An arginine on a loop of the bacterial small ribosomal subunit protein uS8 is the landmark of this site, where acidic and basic side chains lie close together. The binder is an antibody Fv, followed here through a ranked series of variants.

Target sequence: MMTDPISDMLARIRNAALARHDRAEMPHSHVKQHIAAVLKAEGFLDDVRVSEGEGRKTLTLVMRYGRDRASAIDGVRRISAPGRRVYVRFDRIPRVRSGMGISILSTSRGVMTDRQAREQRVGGELLCEVW

Starting design: VH: EVQLVQSGAEVKKPGSSVKVSCKASGYNFLRFTISWVRQAPGQGLEWMGEIEVEKGKAYYAQKFQGRVTITADESTSTAYMELSSLRSEDTAVYYCARGPKKSEYLAYWGQGTLVTVSS VL: NFMLTQPHSVSESPGKTVTISCTRSSGSITSSTVQWYQQRPGSAPTTVIYRDKIRPSGVPDRFSGSIDSSSNSASLTISGLKTEDEADYYCQSYDSSYKTLVFGGGTKLTVL

Co-folded model of the target and the binder:
């Protein structure tokens, strides 16, 4: 049983990128799927797929690599974790890599990027950073 | 969810210019390139150039250098391709496509814009 | 720029397998990834294979891509051929020396 499913997701992403695997697989959850959708929309992933087998749902992330075969993801970091939650106001959301990366927040209006949260003027739980 | 919507068909005279627009939605416009690809009637695909939206930096195929200008407006999420000194052989469907910044393929294409050059 | 050479046309019967080749004229086919696009009449191209062998979501598994470095070529293979597969197919790669995308000349697939 996993104590922080988002940390597990980020570790699987990091490991797949380092090993240059075509995909990363993990147990599905709605939160993970929403995070993956943000990563896809921001160009960090090629695709996000959900499949079902043996009574279980699997989330598959299709990894993205560039012209030099370098991963689109340079790094990931868990911010808010069980036992130490981190919440921020929309005007206090830190920038990641001087704007070259993103933060992903859980807000009352859904899971979104730091840019989207600022535009919509909503704060929330700062889940992770990706660059 | 990702959409590229292009401006409508145009009929132009030789020697004039055309400017085709490509409005993007459903993704972070700054994080991707917009490529322009044309296809003359009965012919194959021909890459014209691209713009790295974040940097405002355009790259052009040698064939079109000096005649094509590719720009982007971040505030409207719209890319533009302007082709000058039009000739009849410039009659083609012009496509915009979301191109590589960290990727090598064109994942999403606009519907195409027919430009007809005739007197 | 290098060129990507495809056969002008190929044809095959429903249920059979067809392979479309894409040969690179100079430099190694493995220097950049190869993409394959399908274009039906009157429509914009759509991606059927990227990064040599990966299918986007929604593309049937009867589409596959491969690289043969000994012949300096890429191939698109369509098994279990269906009439709806009748289209033009383009390979595409990237020329890092000129920072340009290069398309093959295209192949018209006819399903008899």
């Amino acid at each position: 049983m996993m104590t922080d499913p988002i940390s597990d997701m980020l570790a699987r992403i990091r490991n797949a990128a380092l090993a240059r695997h075509d995909r990363a697989e993990m147990p599905h959850s709605h939160v993970k799927q929403h995070i993956a959708a943000v990563l896809k929309a921001e160009g960090f992933l090629d695709d996000v797929r959900v499949s079902e087998g043996e009574g279980r749902k699997t989330l598959t992330l299709v990894m993205r690599y560039g012209r030099d075969r370098a991963s689109a993801i340079d790094g990931v970091r868990r911010i808010s974790a069980p036992g130490r939650r981190v919440y921020v106001r929309f005007d206090r959301i830190p920038r990641v890599r001087s704007g070259m990366g993103i933060s992903i927040l859980s807000t009352s209006r859904g899971v979104m990027t730091d840019r989207q949260a600022r535009e919509q003027r909503v704060g929330g739980e700062l889940l992770c950073e990706v660059w | 969810e990702v959409q590229l919507v292009q401006s409508g068909a145009e009929v132009k005279k030789p020697g004039s210019s055309v400017k085709v627009s490509c409005k993007a939605s459903g993704y972070n416009f700054l994080r991707f390139t917009i490529s322009w690809v044309r296809q003359a009637p009965g012919q194959g695909l021909e890459w014209m150039g691209e713009i790295e939206v974040e940097k405002g930096k355009a790259y052009y195929a040698q064939k079109f250098q000096g005649r094509v200008t590719i720009t982007a407006d971040e505030s409207t999420s719209t890319a533009y391709m302007e082709l000058s000194s039009l000739r009849s052989e410039d009659t083609a469907v012009y496509y915009c496509a979301r191109g590589p910044k960290k990727s090598e393929y064109l994942a999403y294409w606009g519907q195409g814009t027919l430009v007809t050059v005739s007197s | 720029n290098f060129m990507l050479t495809q056969p002008h046309s190929v044809s095959e019967s429903p249920g059979k397998t067809v392979t479309i080749s894409c040969t690179r004229s100079s430099g190694s086919i493995t220097s950049s990834t190869v993409q394959w696009y399908q274009q039906r009449p009157g429509s914009a191209p759509t991606t059927v294979i990227y990064r040599d062998k990966i299918r986007p979501s929604g593309v049937p598994d009867r589409f596959s891509g491969s690289i043969d470095s000994s012949s300096n070529s890429a191939s698109l293979t369509i098994s279990g051929l269906k009439t709806e597969d009748e289209a033009d197919y383009y390979c595409q790669s990237y020329d890092s020396s000129y920072k340009t995308l290069v398309f093959g000349g295209g192949t018209k697939l006819t399903v008899l």

Every structure here is predicted, and every outcome is computed from a modelled interface rather than measured. Binder residues are marked VH or VL and numbered sequentially along each chain. Each trial is built on, and compared with, the best design so far, called the reference.

## Trial 1: VH F32E and VL T33E

Predicted affinity is lower with VH F32E and VL T33E. The swaps put negative charge in CDR-H1 and CDR-L1, replacing an aromatic ring and a small polar group. Neither this variant nor the start can be placed reliably on the target, so contacts cannot explain the drop.

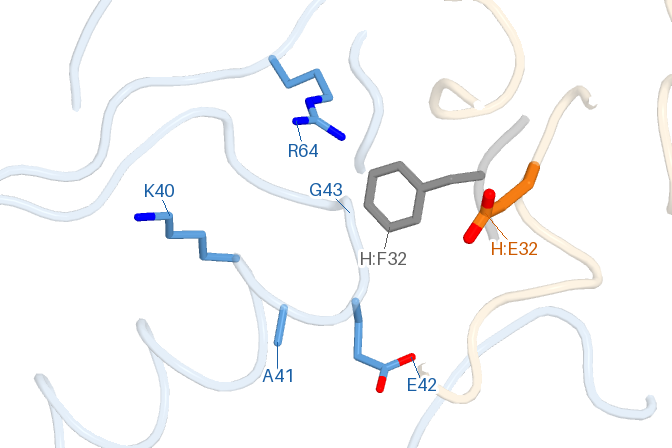
VH F32E near target E42, G43 and R64, with the old side chain in gray, the new one in orange and target residues in blue. Dashes in these pictures mark polar contacts in a single prediction; the text goes by what most predictions agree on, which may be fewer bonds.

## Trial 2: VL T33W and VL S57R

The pair VL T33W and VL S57R scores below the reference. CDR-L1 gains a bulky ring and CDR-L2 a long, positive side chain. The binding mode remains uncertain, and the effects of the two swaps cannot be separated.

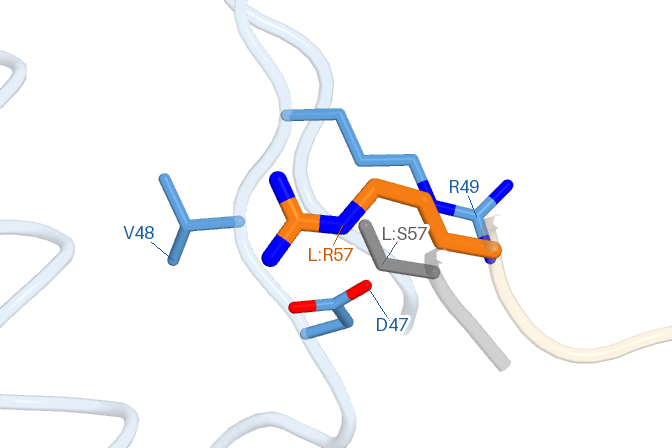
VL S57R beside target D47, V48 and R49.

## Trial 3: VH E50Q

VH E50Q is computed to be unfavorable. It removes a negative charge from CDR-H2 while nearly preserving shape. That suggests the charge is useful, though there is no dependable structure to identify a partner.

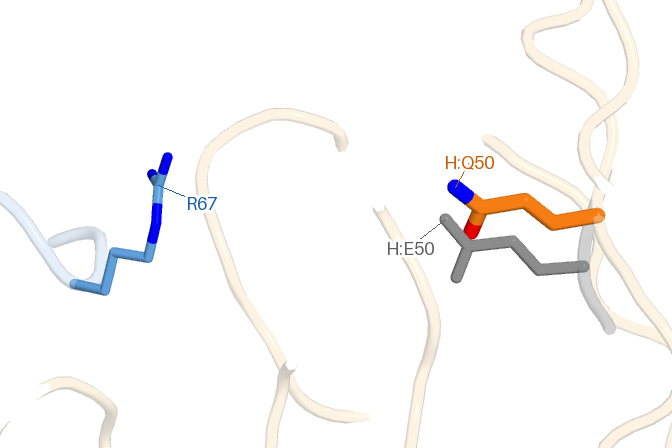
VH E50Q with target R67.

## Trial 4: VH N28F and VH F32Y

With VH N28F and VH F32Y, predicted affinity is lower. In CDR-H1, a polar amide becomes a hydrophobic ring and an existing ring gains a hydroxyl. The complex is still too uncertain to interpret, and the start remains the reference.

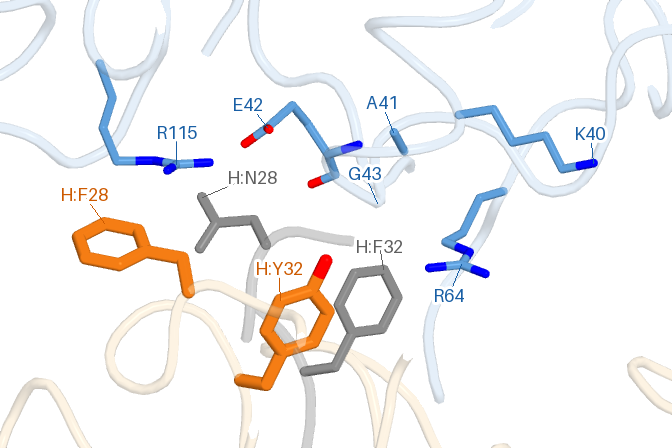
VH N28F and VH F32Y near target A41, E42, G43 and R115.

## Trial 5: VH K102D and VL R55Q

The modelled interface improves with VH K102D and VL R55Q. The Fv now settles into a defined position. In CDR-H3, VH D102 lies against R67, the target's loop arginine, forming a salt bridge and a backbone hydrogen bond. In CDR-L2, the backbone of VL Q55 hydrogen-bonds to target R49.

Each swap removes a positive charge near a target arginine, so relief of repulsion is a plausible reason, although neither can be credited alone. Both carry forward.

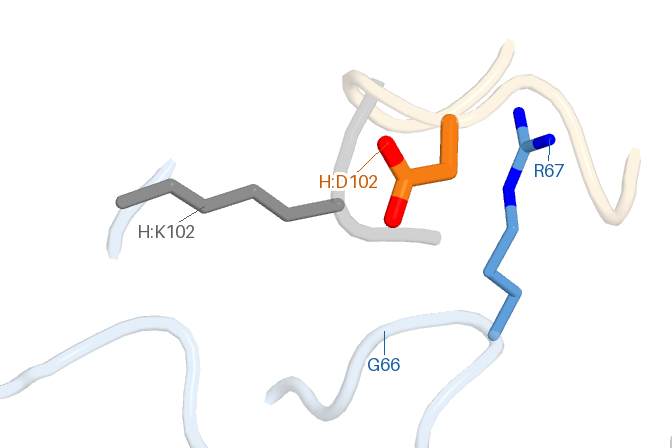
VH K102D beside target G66 and R67, with the old binder laid onto the new pose.

## Trial 6: VL Y50H

VL Y50H scores far below the new reference. This framework tyrosine rests against D46, on a target strand, and hydrogen-bonds to it. With histidine, the Fv no longer docks reliably. The shorter side chain probably cannot reproduce the tyrosine's reach and packing.

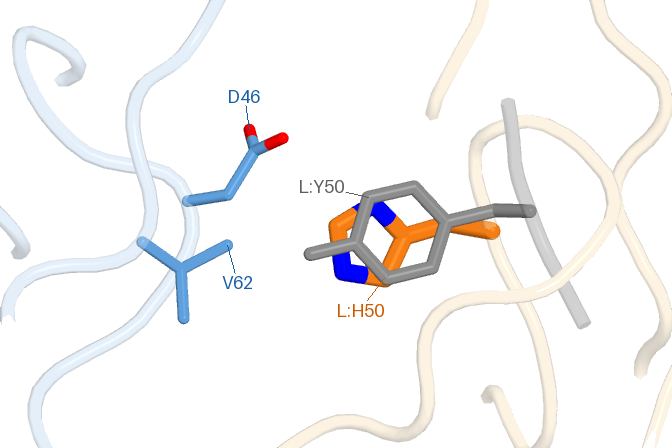
VL Y50H next to target D46 and V62.

## Trial 7: VL K53V

Swapping VL K53V gives lower predicted affinity. The CDR-L2 lysine only grazes target D22, yet valine leaves the binder's placement in doubt. A loose attraction between opposite charges may matter even without a salt bridge.

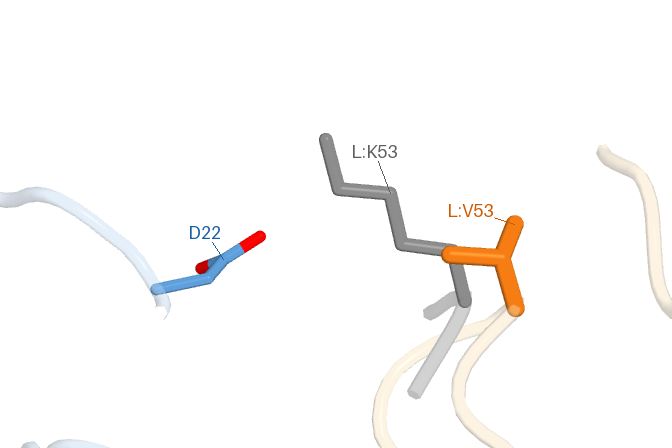
VL K53V near target D22.

## Trial 8: VL Y50R

VL Y50R is computed to be strongly unfavorable. The tyrosine's hydrogen bond and packing with target D46 give way to an unresolved binding mode. Arginine might seem a natural partner for aspartate, but the result suggests that a flexible, charged side chain cannot stand in for this ring.

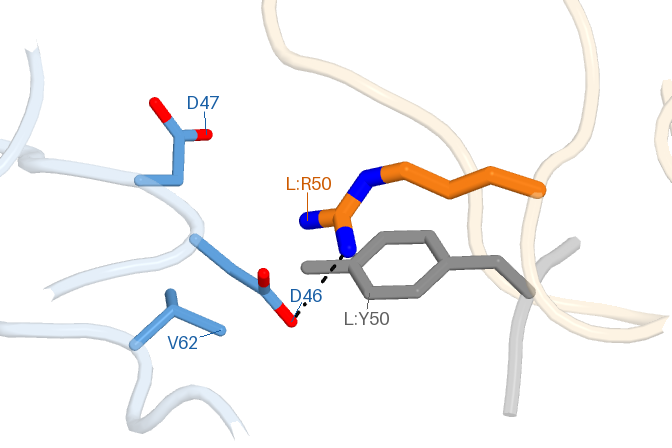
VL Y50R with target D46, D47 and V62.

## Trial 9: VH Y108H

Predicted affinity is higher with VH Y108H. The CDR-H3 tyrosine brushes target K40, whereas histidine makes no lasting target contact. Elsewhere, VL S57 gains a hydrogen bond to target D47, and VL R51 loses its packing against target Y65. The benefit may therefore be indirect, through a shift in how the Fv sits. VH H108 joins the reference.

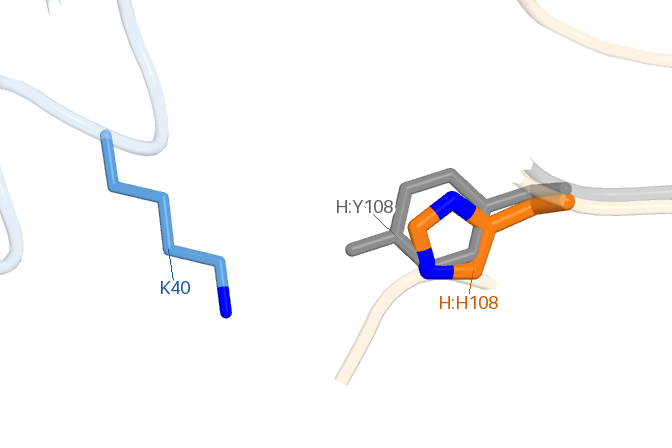
VH Y108H near target K40.

## Trial 10: VH Y105F

The modelled interface deteriorates sharply with VH Y105F. This CDR-H3 tyrosine hydrogen-bonds to target D46, and the phenylalanine variant has no trustworthy placement. Since the swap removes only the hydroxyl, that bond to the carboxylate is likely an important anchor.

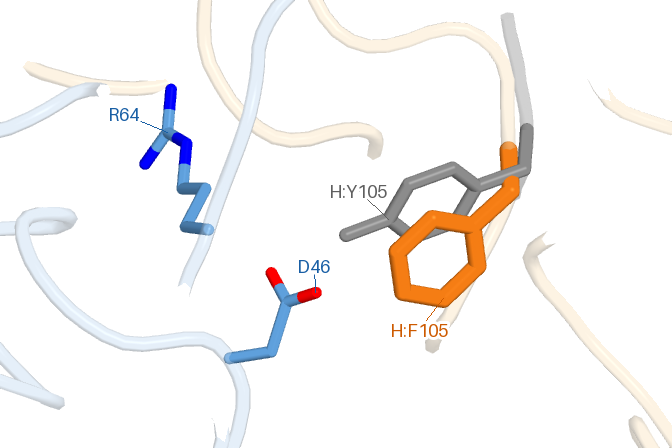
VH Y105F beside target D46 and R64.

## Trial 11: VH D102Y and VL Y94D

Together, VH D102Y and VL Y94D score far below the reference. Both original residues lie against target R67, and VL Y94, in CDR-L3, also hydrogen-bonds to it. Afterwards VH Y102 leans on target A72 instead, while VL D94 hardly reaches the arginine. VH P100 also loses its packing with target R64, and VL S57 its bond to target D47. A loosened grip on the arginine is a likely cause, though neither swap is isolated.

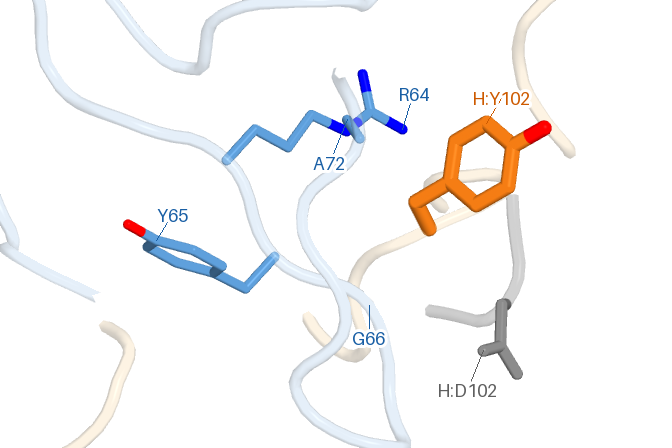
VH D102Y among target R64, Y65, G66 and A72, with the old binder laid onto the new pose.

## Trial 12: VL Y50R

Tried again, now alongside VH H108, VL Y50R gives much lower predicted affinity. In this reference the tyrosine makes only light contact with target D46 and V62, but arginine again leaves the docking uncertain. The ring may support the surrounding interface more than its direct contacts suggest.

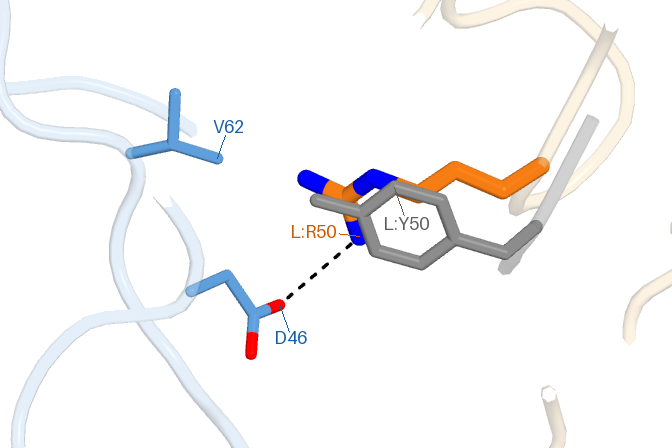
VL Y50R beside target D46 and V62.

## Trial 13: VL I54V

VL I54V is computed to be highly unfavorable. The CDR-L2 isoleucine skims target D22 and R49. Valine keeps no steady contact, and the hydrogen bond from VL S57 to target D47 disappears. Such a large cost for one carbon suggests that isoleucine helps hold this loop in position.

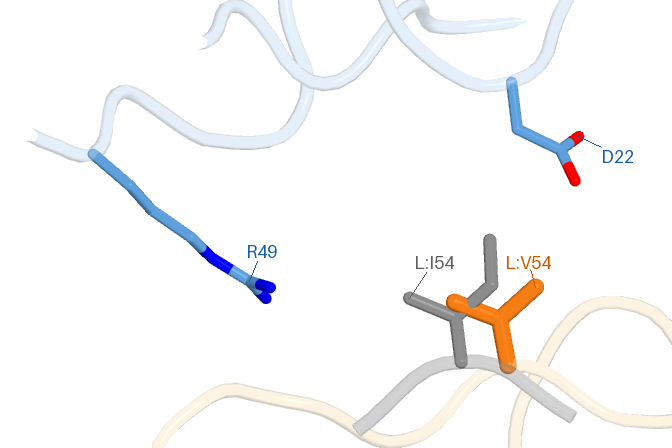
VL I54V near target D22 and R49.

## Trial 14: VH A107L

With VH A107L, the modelled interface improves greatly. Alanine at this CDR-H3 position has no persistent target contact, and leucine just reaches target D46. Meanwhile, VH Y105 gains packing against that same aspartate, and VL S57 adds a backbone hydrogen bond to target D47. The larger hydrophobic side chain may fill space and steady the residues facing this acidic strand. The swap is kept.

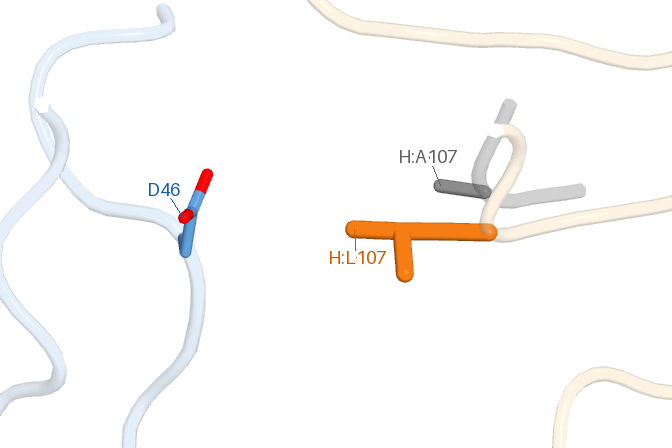
VH A107L next to target D46.

## Trial 15: VL Y98F

VL Y98F leaves predicted affinity about the same. Neither ring at this CDR-L3 position engages the target consistently, which probably explains why this hydroxyl is dispensable, unlike that of VH Y105. The reference keeps tyrosine.

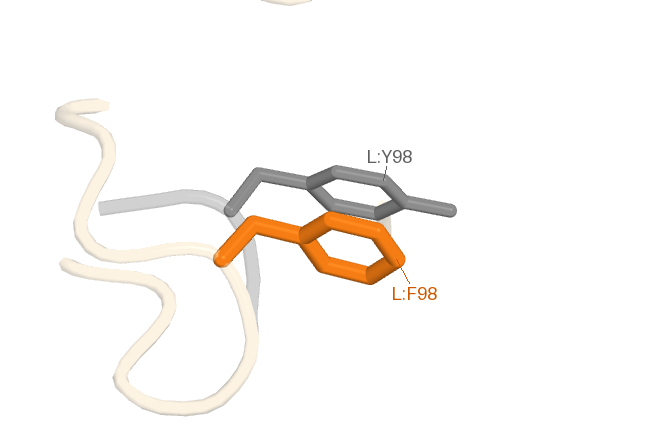
VL Y98F, with no target residue close enough to be drawn.

## Trial 16: VH N28S and VL T33R

The combination of VH N28S and VL T33R scores level with the reference. Serine preserves the asparagine's contacts: a backbone-to-backbone hydrogen bond with target A41, plus a hydrogen bond and packing with target E42.

Where VL T33 has no stable contact, arginine hydrogen-bonds to the backbone of target Y65 and G66, but also presses against the positive target R69. Repulsion may offset the new bonds. Neither swap carries forward.

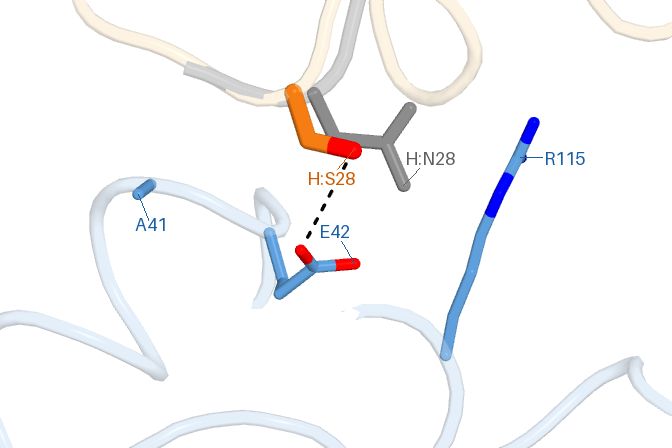
VH N28S with target A41, E42 and R115.

## Trial 17: VH E104D

VH E104D is computed to be roughly neutral. The CDR-H3 glutamate lies along target R67, while the shorter aspartate forms a salt bridge with it. One interaction appears to substitute for the other, and the reference keeps glutamate.

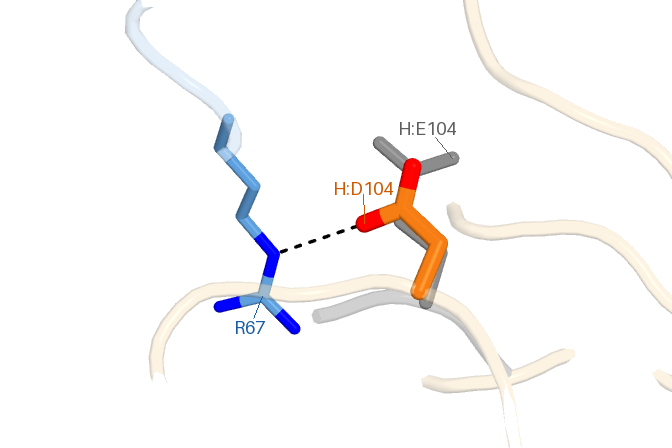
VH E104D beside target R67.

## What the target wants

The best design overall comes from trial 14. It carries VH K102D, VH A107L, VH Y108H and VL R55Q, scores far above the start, and has a confidently predicted interface.

Final design: VH: EVQLVQSGAEVKKPGSSVKVSCKASGYNFLRFTISWVRQAPGQGLEWMGEIEVEKGKAYYAQKFQGRVTITADESTSTAYMELSSLRSEDTAVYYCARGPKDSEYLLHWGQGTLVTVSS VL: NFMLTQPHSVSESPGKTVTISCTRSSGSITSSTVQWYQQRPGSAPTTVIYRDKIQPSGVPDRFSGSIDSSSNSASLTISGLKTEDEADYYCQSYDSSYKTLVFGGGTKLTVL

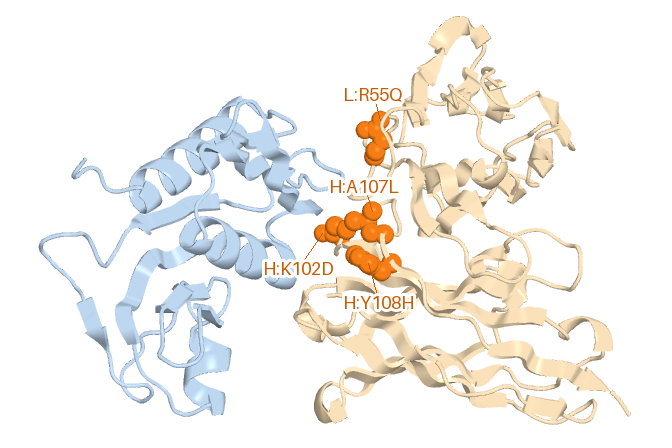
The whole final complex, with the target in pale blue, the binder in pale orange and side chains that differ from the start as orange spheres.

The predictions favor acidic and aromatic partners around target R67: aspartate at VH 102, either acid at VH 104, and tyrosine at VL 94. At target D46 they favor tyrosines at VH 105 and VL 50, with leucine close by at VH 107. VL R51 adds salt bridges to target D22 and D46, while VL S57 and VL Q55 hydrogen-bond to target D47 and R49, respectively.

On the helical side of the site, VH Y27, N28, R31 and F32 cover target A41 through G43, with VH R31 forming a salt bridge to target E42. A small polar side chain appears sufficient at VH 28. Positions with little direct contact matter too, and the models prefer lysine at VL 53, isoleucine at VL 54 and histidine at VH 108.

The predictions argue against removing the VH Y105 hydroxyl, replacing VL Y50 with histidine or arginine, or shortening VL I54. Less directly, since the evidence comes from paired swaps, they also discourage stripping target R67 of its partners or placing positive charges at VH 102 and VL 55, where they face the target's arginines.